# Designing an antibody Fv against an Asterophora parasitica EthD domain-containing protein

A lysine on one of the target's helices is the landmark of this site, with the antibody's light chain gathered around it. The target is an EthD domain-containing protein from Asterophora parasitica, and the binder is a 224-residue Fv. All structures and binding effects here are predicted by computer rather than measured in a laboratory.

Target sequence: MSTEGRTDRVRLLYFLKRNPKISKEEFAHHWINIATPIYTSLDIVKRNNITAQLTVSNDNVVGAHASGFPSSDWDGVATIEGPSFEKIFESLLSDEYKSLVGIEMPKFLDPSKSQILPLNVIAVAE

Starting design: VH: QVQLVQSGGGVVQPGRSLKLSCLASGYDILYYPANWVKQRPGRGLEWIGRIIVILDIIHYNQDFKDRFTISRDKSKNTLYLQMNSLRPEDTAVYYCARDIGFWIADWGQGTLVTVSS VL: DIQMTQSPSTLSASVGDRVTITCKASENIINYLSWYQQKPGKAPKLLIYGIDELYTGVPSRFSGSGSGTDFTLTISSLQPDDFATYYCGQTADDPVTFGQGTKVEVK

The two are predicted to dock like this:
Amino acid sequence: MSTEGRTDRVRLLYFLKRNPKISKEEFAHHWINIATPIYTSLDIVKRNNITAQLTVSNDNVVGAHASGFPSSDWDGVATIEGPSFEKIFESLLSDEYKSLVGIEMPKFLDPSKSQILPLNVIAVAE
Amino acid sequence: QVQLVQSGGGVVQPGRSLKLSCLASGYDILYYPANWVKQRPGRGLEWIGRIIVILDIIHYNQDFKDRFTISRDKSKNTLYLQMNSLRPEDTAVYYCARDIGFWIADWGQGTLVTVSS
Amino acid sequence: DIQMTQSPSTLSASVGDRVTITCKASENIINYLSWYQQKPGKAPKLLIYGIDELYTGVPSRFSGSGSGTDFTLTISSLQPDDFATYYCGQTADDPVTFGQGTKVEVK
Repeated sequence: MSTEGRTDRVRLLYFLKRNPKISKEEFAHHWINIATPIYTSLDIVKRNNITAQLTVSNDNVVGAHASGFPSSDWDGVATIEGPSFEKIFESLLSDEYKSLVGIEMPKFLDPSKSQILPLNVIAVAE
Repeated sequence: QVQLVQSGGGVVQPGRSLKLSCLASGYDILYYPANWVKQRPGRGLEWIGRIIVILDIIHYNQDFKDRFTISRDKSKNTLYLQMNSLRPEDTAVYYCARDIGFWIADWGQGTLVTVSS
Repeated sequence: DIQMTQSPSTLSASVGDRVTITCKASENIINYLSWYQQKPGKAPKLLIYGIDELYTGVPSRFSGSGSGTDFTLTISSLQPDDFATYYCGQTADDPVTFGQGTKVEVK
């Protein structure tokens, strides 16, 4: 099986650690209701056909800790999808982003502990 | 823990070249940009440039672009600064530093370069 | 290029004093301001990023404030470990630029 996968869409994961000064509830509120809506409304995000999905850590899943599987300590994961990594990073390095989204980021996350992961998409069952 | 361990400095004659190394540990240089900064004795901090490893993009301060080249080796988790045609005013301590999304955060210990006849 | 101007250049203070250092940018730098501490023979150490965010391991007696072009670093009660030179730096626009430094020394 090739690791190249799809050539028309790529995904960038952004693994988030919460700003230690705020609660988990404050983190989720700022991320979901403030920062992400600003990002998805940027002209460059729309022009570059970029979409985002958010996955928030679920501390209340019964049985997850009892399963014996190792668990992650991330507070959330954003999946950013677009036609190429060039187009995705163009949005993240833009003046729009720096002015409107970048100002919000340290309010809810710790940028020194948050991490990106570029991914190829491989469809195995469609 | 994030650490940046620097090497490659020394005393050299004018017109010569040096290559400085910056070995990162506690993180992967692919995921965080890095900066090089110069500090001459009795003068402040002067930015040389930034490398965004994941994109292979390098931004230079115009004052250094002609003689200095930033590079990396992903397999060694190491950053480099190639300095050519060295002059006495290049005598300084040179720092590498990890970037955390538009702020320069974790600094290496610095490497002294002395350019003297 | 964005000019960063610190004041004062030198500050004499005693342990326990409240110390205030200011930094002025020649253009609006949004929140792309950082404060660094440097002791002789050592690398700079990040204290504060994003105007007012305390970096990991930095004591809470350090704080930052300001907006746009005018920024302040405050040490609420100076400790013996705090005698050093302090720099502000901006990463809003290339080239990245730093203030000329403020030396905090024993009175």

Numbering is sequential along each chain. Antibody residues are marked heavy or light, and all others belong to the target.

That lysine, K98, begins hydrogen-bonded to light Y32, T91 and A92. Heavy CDR-H1 and CDR-H2 cover a hydrophobic patch formed by the target's F89, L93, I116 and P118, while both chains meet its loop at P111 and S112. Each mutant is compared with the reference, the best design so far.

## Light A92N

Light A92, in CDR-L3, hydrogen-bonds through its backbone to the target's K98. Next to the reference, the mutant is predicted to bind about equally well. Asparagine keeps the bond, as expected for an interaction that does not use the side chain. The starting design remains the reference.

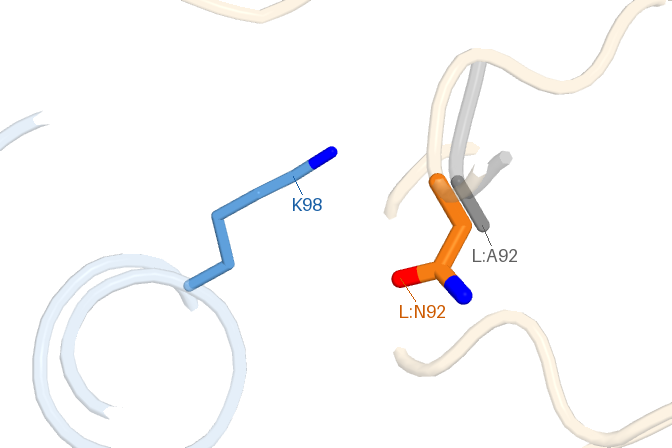
Light A92N beside the target's K98, with the old side chain in gray, the new one in orange and target residues in blue. In every panel, a dashed line is a polar contact in that particular model; a bond that most other predictions lack is treated as absent in the text.

## Light Y32N

Light Y32, in CDR-L1, lies against the target's K98 and hydrogen-bonds to its backbone. Once asparagine is in the sequence, predicted affinity is far lower, and the mutation is dropped.

The short side chain only grazes K98. The Fv also moves, losing the contact of heavy I52 with the target's L93 and the bond from heavy R98 to its S112. Tyrosine probably anchors the pose by offering both a broad ring and a hydroxyl with long reach.

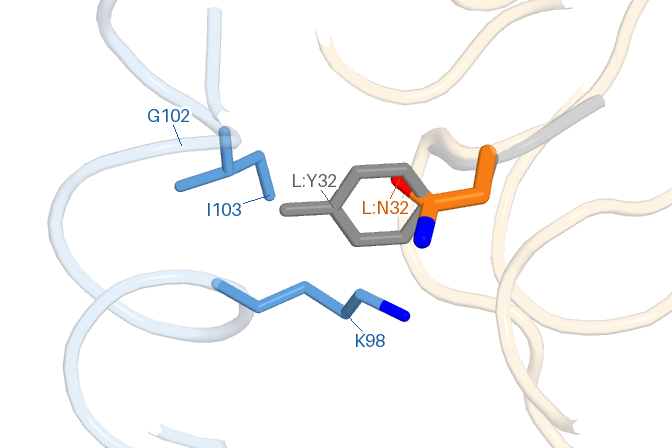
Light Y32N with the target's K98, G102 and I103.

## Heavy Y31P + heavy I54L + light Y49E + light Y55R

Heavy Y31 touches the target's I116, and heavy I54 its F89, I116 and P118. Light Y49, a framework residue, rests on the target's P111, and light Y55 on S112. The mutant shows greatly reduced predicted binding and is discarded.

No reliable complex emerges, so there are no new contacts to read. Removing three aromatic rings and adding two charges plausibly disrupts the packing, but no single mutation can be blamed.

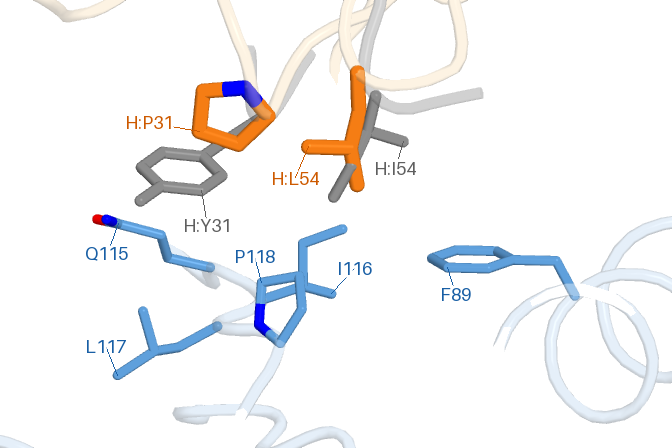
Heavy I54L and Y31P laid onto the reference pose, near the target's F89, I116 and P118.

## Heavy I100R

Heavy I100, in CDR-H3, sits against the target's P111 and S112. Next to the reference, the mutant is predicted to bind far worse, and isoleucine stays. The model cannot place this Fv with confidence. A long, charged side chain may be hard to accommodate where a compact hydrophobic one meets the loop.

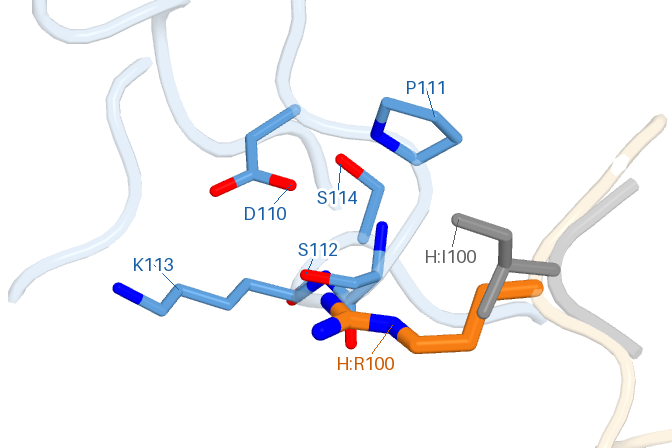
Heavy I100R laid onto the reference pose, beside the target's loop from D110 to S114.

## Light Y49F

The ring of light Y49 rests on the target's P111. With phenylalanine in its place, computed affinity is essentially unchanged. The contact survives, suggesting that the ring does the work and the hydroxyl adds little. The reference keeps its tyrosine.

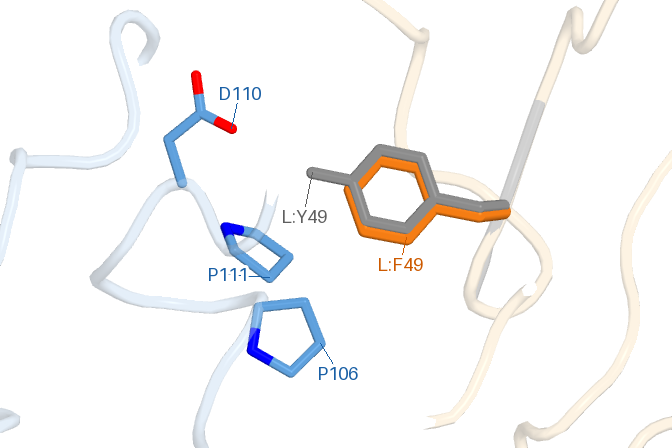
Light Y49F with the target's P106, D110 and P111.

## Heavy Y32L

Heavy Y32, in CDR-H1, hydrogen-bonds to the backbone of the target's S114. The mutant shows improved predicted binding and becomes the reference.

Leucine itself makes no lasting contact, but its neighbors rearrange. Heavy Y31 gains the target's F89, heavy P33 gains L93, and heavy I54 trades P118 for F85. Heavy I52 leaves L93, and heavy R98 loses its bond to S112. The benefit seems indirect, perhaps because the heavy loops settle better onto the hydrophobic helix face.

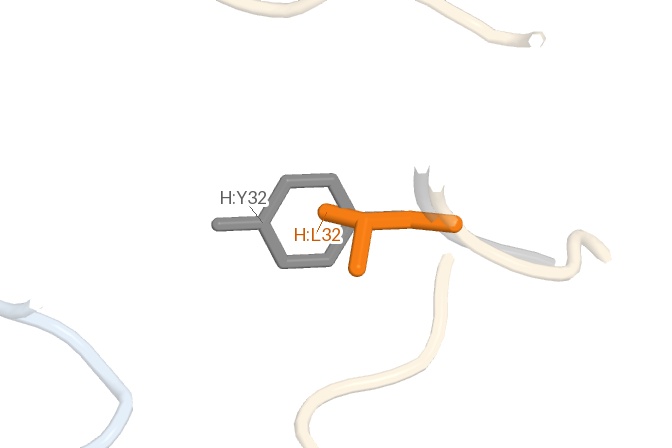
Heavy Y32L, with the old binder laid onto the new pose and no target residue close enough to draw.

## Heavy L55M + light Y49F + light D52M + light D93L

Heavy L55, in CDR-H2, spans the target's E86, F89, E90 and L93. Light Y49 meets the target's P111, the backbone of light D52 bonds to K21, and light D93 brushes K98. Next to the reference, the mutant is predicted to bind worse and is set aside.

The light-chain positions keep their contacts, but heavy M55 retains only E90, and heavy P33 loses L93. Thinner coverage of the helix is one likely cause. Removing two aspartates near target lysines could also contribute.

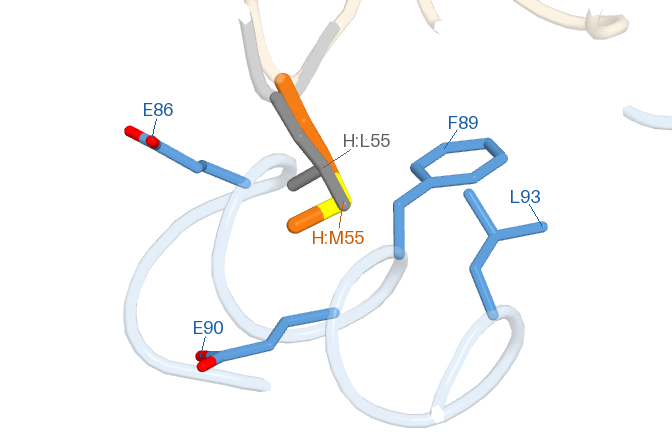
Heavy L55M with the target's E86, F89, E90 and L93.

## Heavy Y31R + heavy L55W + light Y32N + light Y49S

Heavy Y31 now covers the target's F89, I116 and P118, and heavy L55 lies along its helix from E86 to L93. Light Y32 grips the target's K98 and I103, and light Y49 meets P111. Once these mutations are in, predicted affinity is far lower, so none is kept.

The binding mode is too uncertain to interpret. Light Y32N, already damaging alone, may be enough to explain the result, which leaves the other three unresolved.

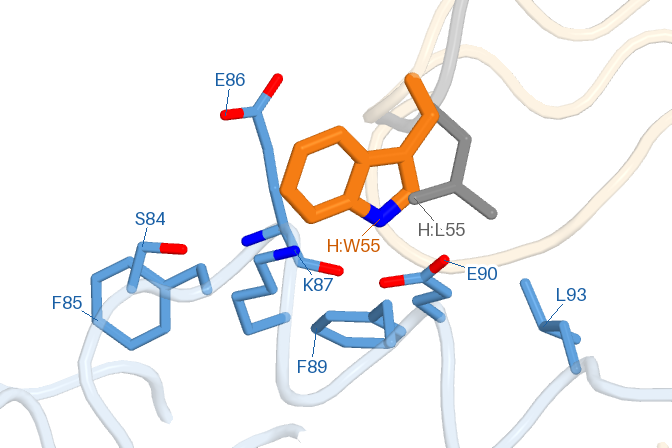
Heavy L55W laid onto the reference pose, near the target's E86, F89, E90 and L93.

## Heavy I54M

Heavy I54, in CDR-H2, touches the target's F85 and F89. The mutant shows about the same predicted binding. Methionine keeps both rings and also reaches E86, suggesting that the site tolerates more than one hydrophobic shape. The reference is unchanged.

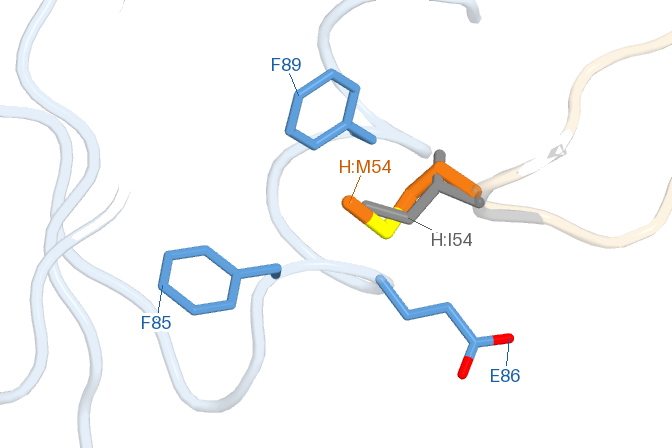
Heavy I54M with the target's F85, E86 and F89.

## Light I30K

Light I30, in CDR-L1, leans on the target's I103. Next to the reference, the mutant is predicted to bind better, and it takes over as the reference.

Lysine still touches I103, presumably with the hydrocarbon part of its side chain while the charge faces water. No new salt bridge appears, and the contacts do not explain the gain.

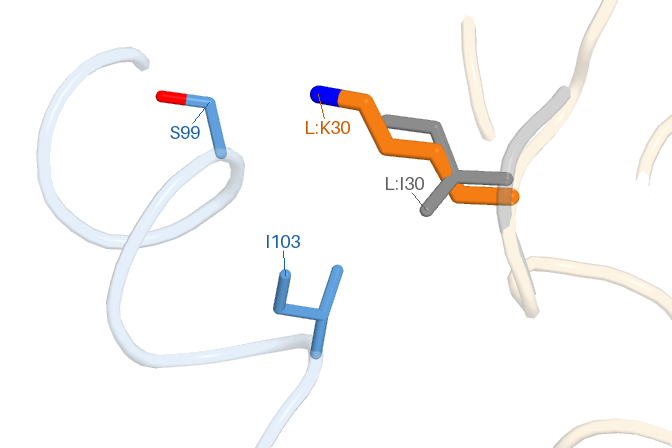
Light I30K with the target's S99 and I103.

## Heavy Y31R + heavy P33K + heavy I54L + heavy F102Y

Heavy Y31, P33 and I54 together cover the target's hydrophobic patch, from F85 and F89 to L93, I116 and P118. Heavy F102, in CDR-H3, nestles among the target's L93, Y97, K98 and G102. With these four mutations, modelled affinity is far lower, and the reference stands.

Heavy R31 only skims the target's I116 and L117, heavy K33 finds no stable partner, and heavy L54 keeps just F89. Heavy Y102 bonds to the backbone of the target's L92 but loses L93 and G102. The Fv shifts, giving up contacts with the target's E90, K21 and S112 too. Placing charges over a hydrophobic patch is a plausible cause, though no mutation is isolated.

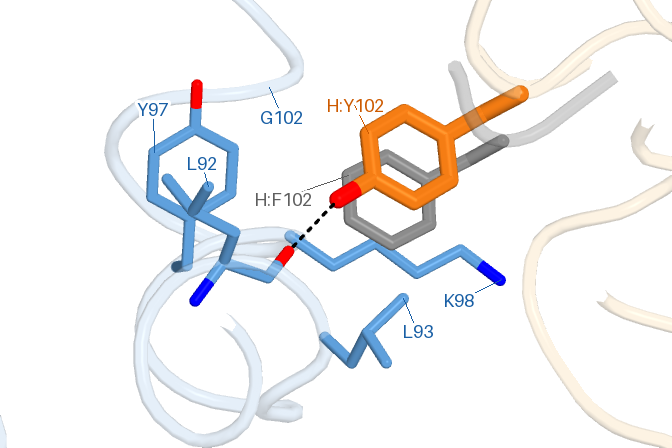
Heavy F102Y with the target's L92, L93, Y97, K98 and G102.

## Heavy L32Y

Heavy L32 has no regular contact with the target, and this mutation restores the original tyrosine. The mutant shows reduced predicted binding, so leucine stays.

Tyrosine bonds to the backbone of the target's S112 and S114, and heavy I52, R98 and I100 regain earlier contacts. However, heavy Y31 loses the target's F89, heavy P33 loses L93, and heavy I54 loses F85. In this background, the hydrophobic arrangement appears to be worth more than the added hydrogen bonds.

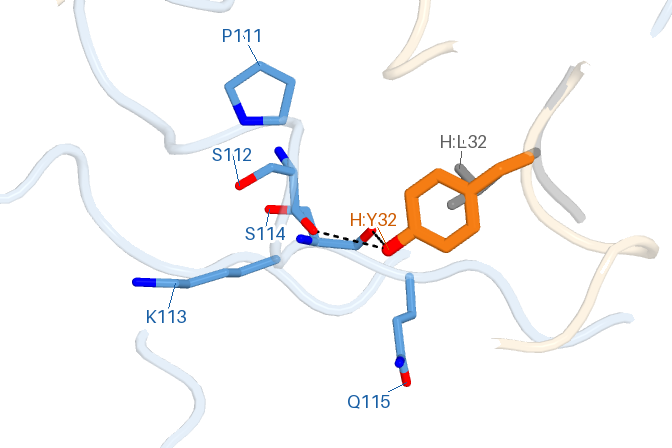
Heavy L32Y, with the old binder laid onto the new pose, beside the target's P111 to Q115.

## Light Y49Q

Light Y49 still lies on the target's P111. Next to the reference, the mutant is predicted to bind worse and is not carried forward. Glutamine hardly reaches the proline. Since phenylalanine is tolerated here, the likely requirement is a flat aromatic face against the proline ring.

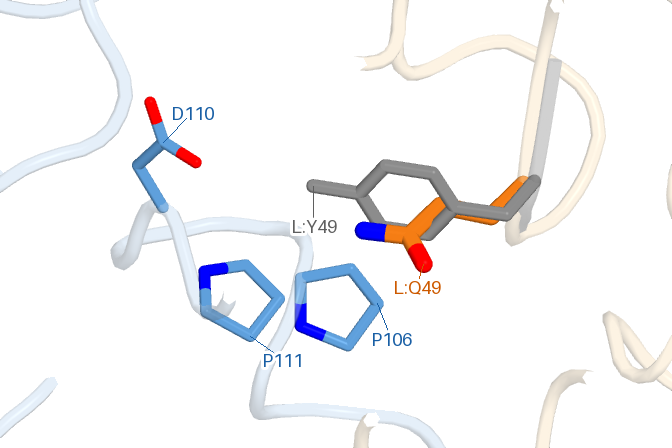
Light Y49Q with the target's P106, D110 and P111.

## Heavy L32Y + heavy I57T + heavy G101M + light A92N

Heavy L32, I57 in CDR-H2 and G101 in CDR-H3 make no sustained contact with the target, while light A92 bonds through its backbone to the target's K98. Once these mutations are in, predicted affinity is higher, and the mutant becomes the reference.

Heavy M101 reaches into a hydrophobic pocket lined by the target's Y14, M105, L109 and P111. Heavy Y32 now rests on the target's I116 instead of bonding to the loop. Heavy T57 stays clear of the target, light N92 keeps the backbone bond, and heavy L55 loses F89. Filling the pocket is the most plausible source of the gain, since heavy L32Y alone is unfavorable and light A92N is neutral in the starting design. Heavy G101M is never tested alone, however, so this remains an inference.

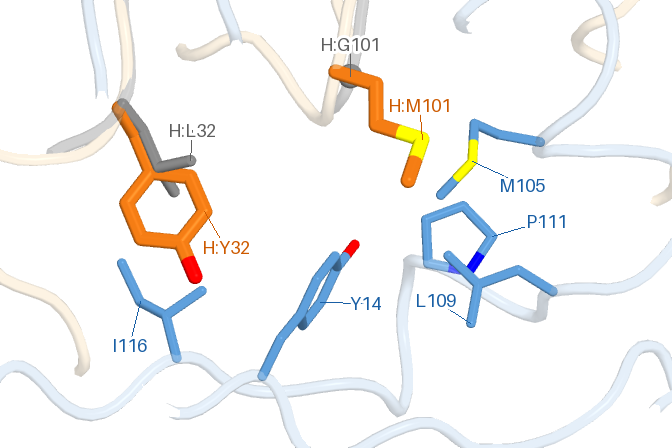
Heavy G101M and L32Y with the target's Y14, M105, L109, P111 and I116.

## The resulting design

The best design overall carries heavy I57T + heavy G101M + light I30K + light A92N, with heavy position 32 back at tyrosine. It is predicted to bind far better than the starting design, and its interface is modelled with confidence.

Final design: VH: QVQLVQSGGGVVQPGRSLKLSCLASGYDILYYPANWVKQRPGRGLEWIGRIIVILDTIHYNQDFKDRFTISRDKSKNTLYLQMNSLRPEDTAVYYCARDIMFWIADWGQGTLVTVSS VL: DIQMTQSPSTLSASVGDRVTITCKASENIKNYLSWYQQKPGKAPKLLIYGIDELYTGVPSRFSGSGSGTDFTLTISSLQPDDFATYYCGQTNDDPVTFGQGTKVEVK

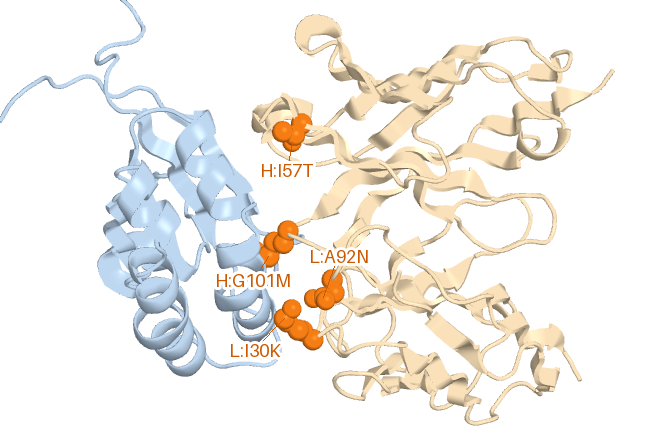
The whole final complex, with the target in pale blue, the binder in pale orange and side chains that differ from the start as orange spheres.

## What this target wants from a binder

The predictions favor tyrosine at light 32, where it lies against the target's K98 and I103 and bonds to their backbone. They also favor an aromatic ring at light 49 and a compact hydrophobic residue at heavy 100, both against the target's P111. Light 92 works through its backbone and accepts alanine or asparagine, while light 30 does better with lysine than isoleucine. Light E53 pairs with the target's K21 in both the starting and final designs, but is untested.

On the heavy chain, the favored designs cover the target's hydrophobic patch and adjoining helices with Y31, P33, I54, L55 and F102, and methionine is tolerated at 54. Heavy M101 probably adds to this by filling the pocket beside the target's Y14. Heavy 32 depends on context: leucine is preferred with glycine at 101, yet the best design has tyrosine.

The predictions argue against swapping the tyrosines at light 32 and 49 for smaller polar residues, against arginine at heavy 100 and, less certainly, against charges over the hydrophobic patch. Extra hydrogen bonds appear to be a poor trade when they cost hydrophobic packing.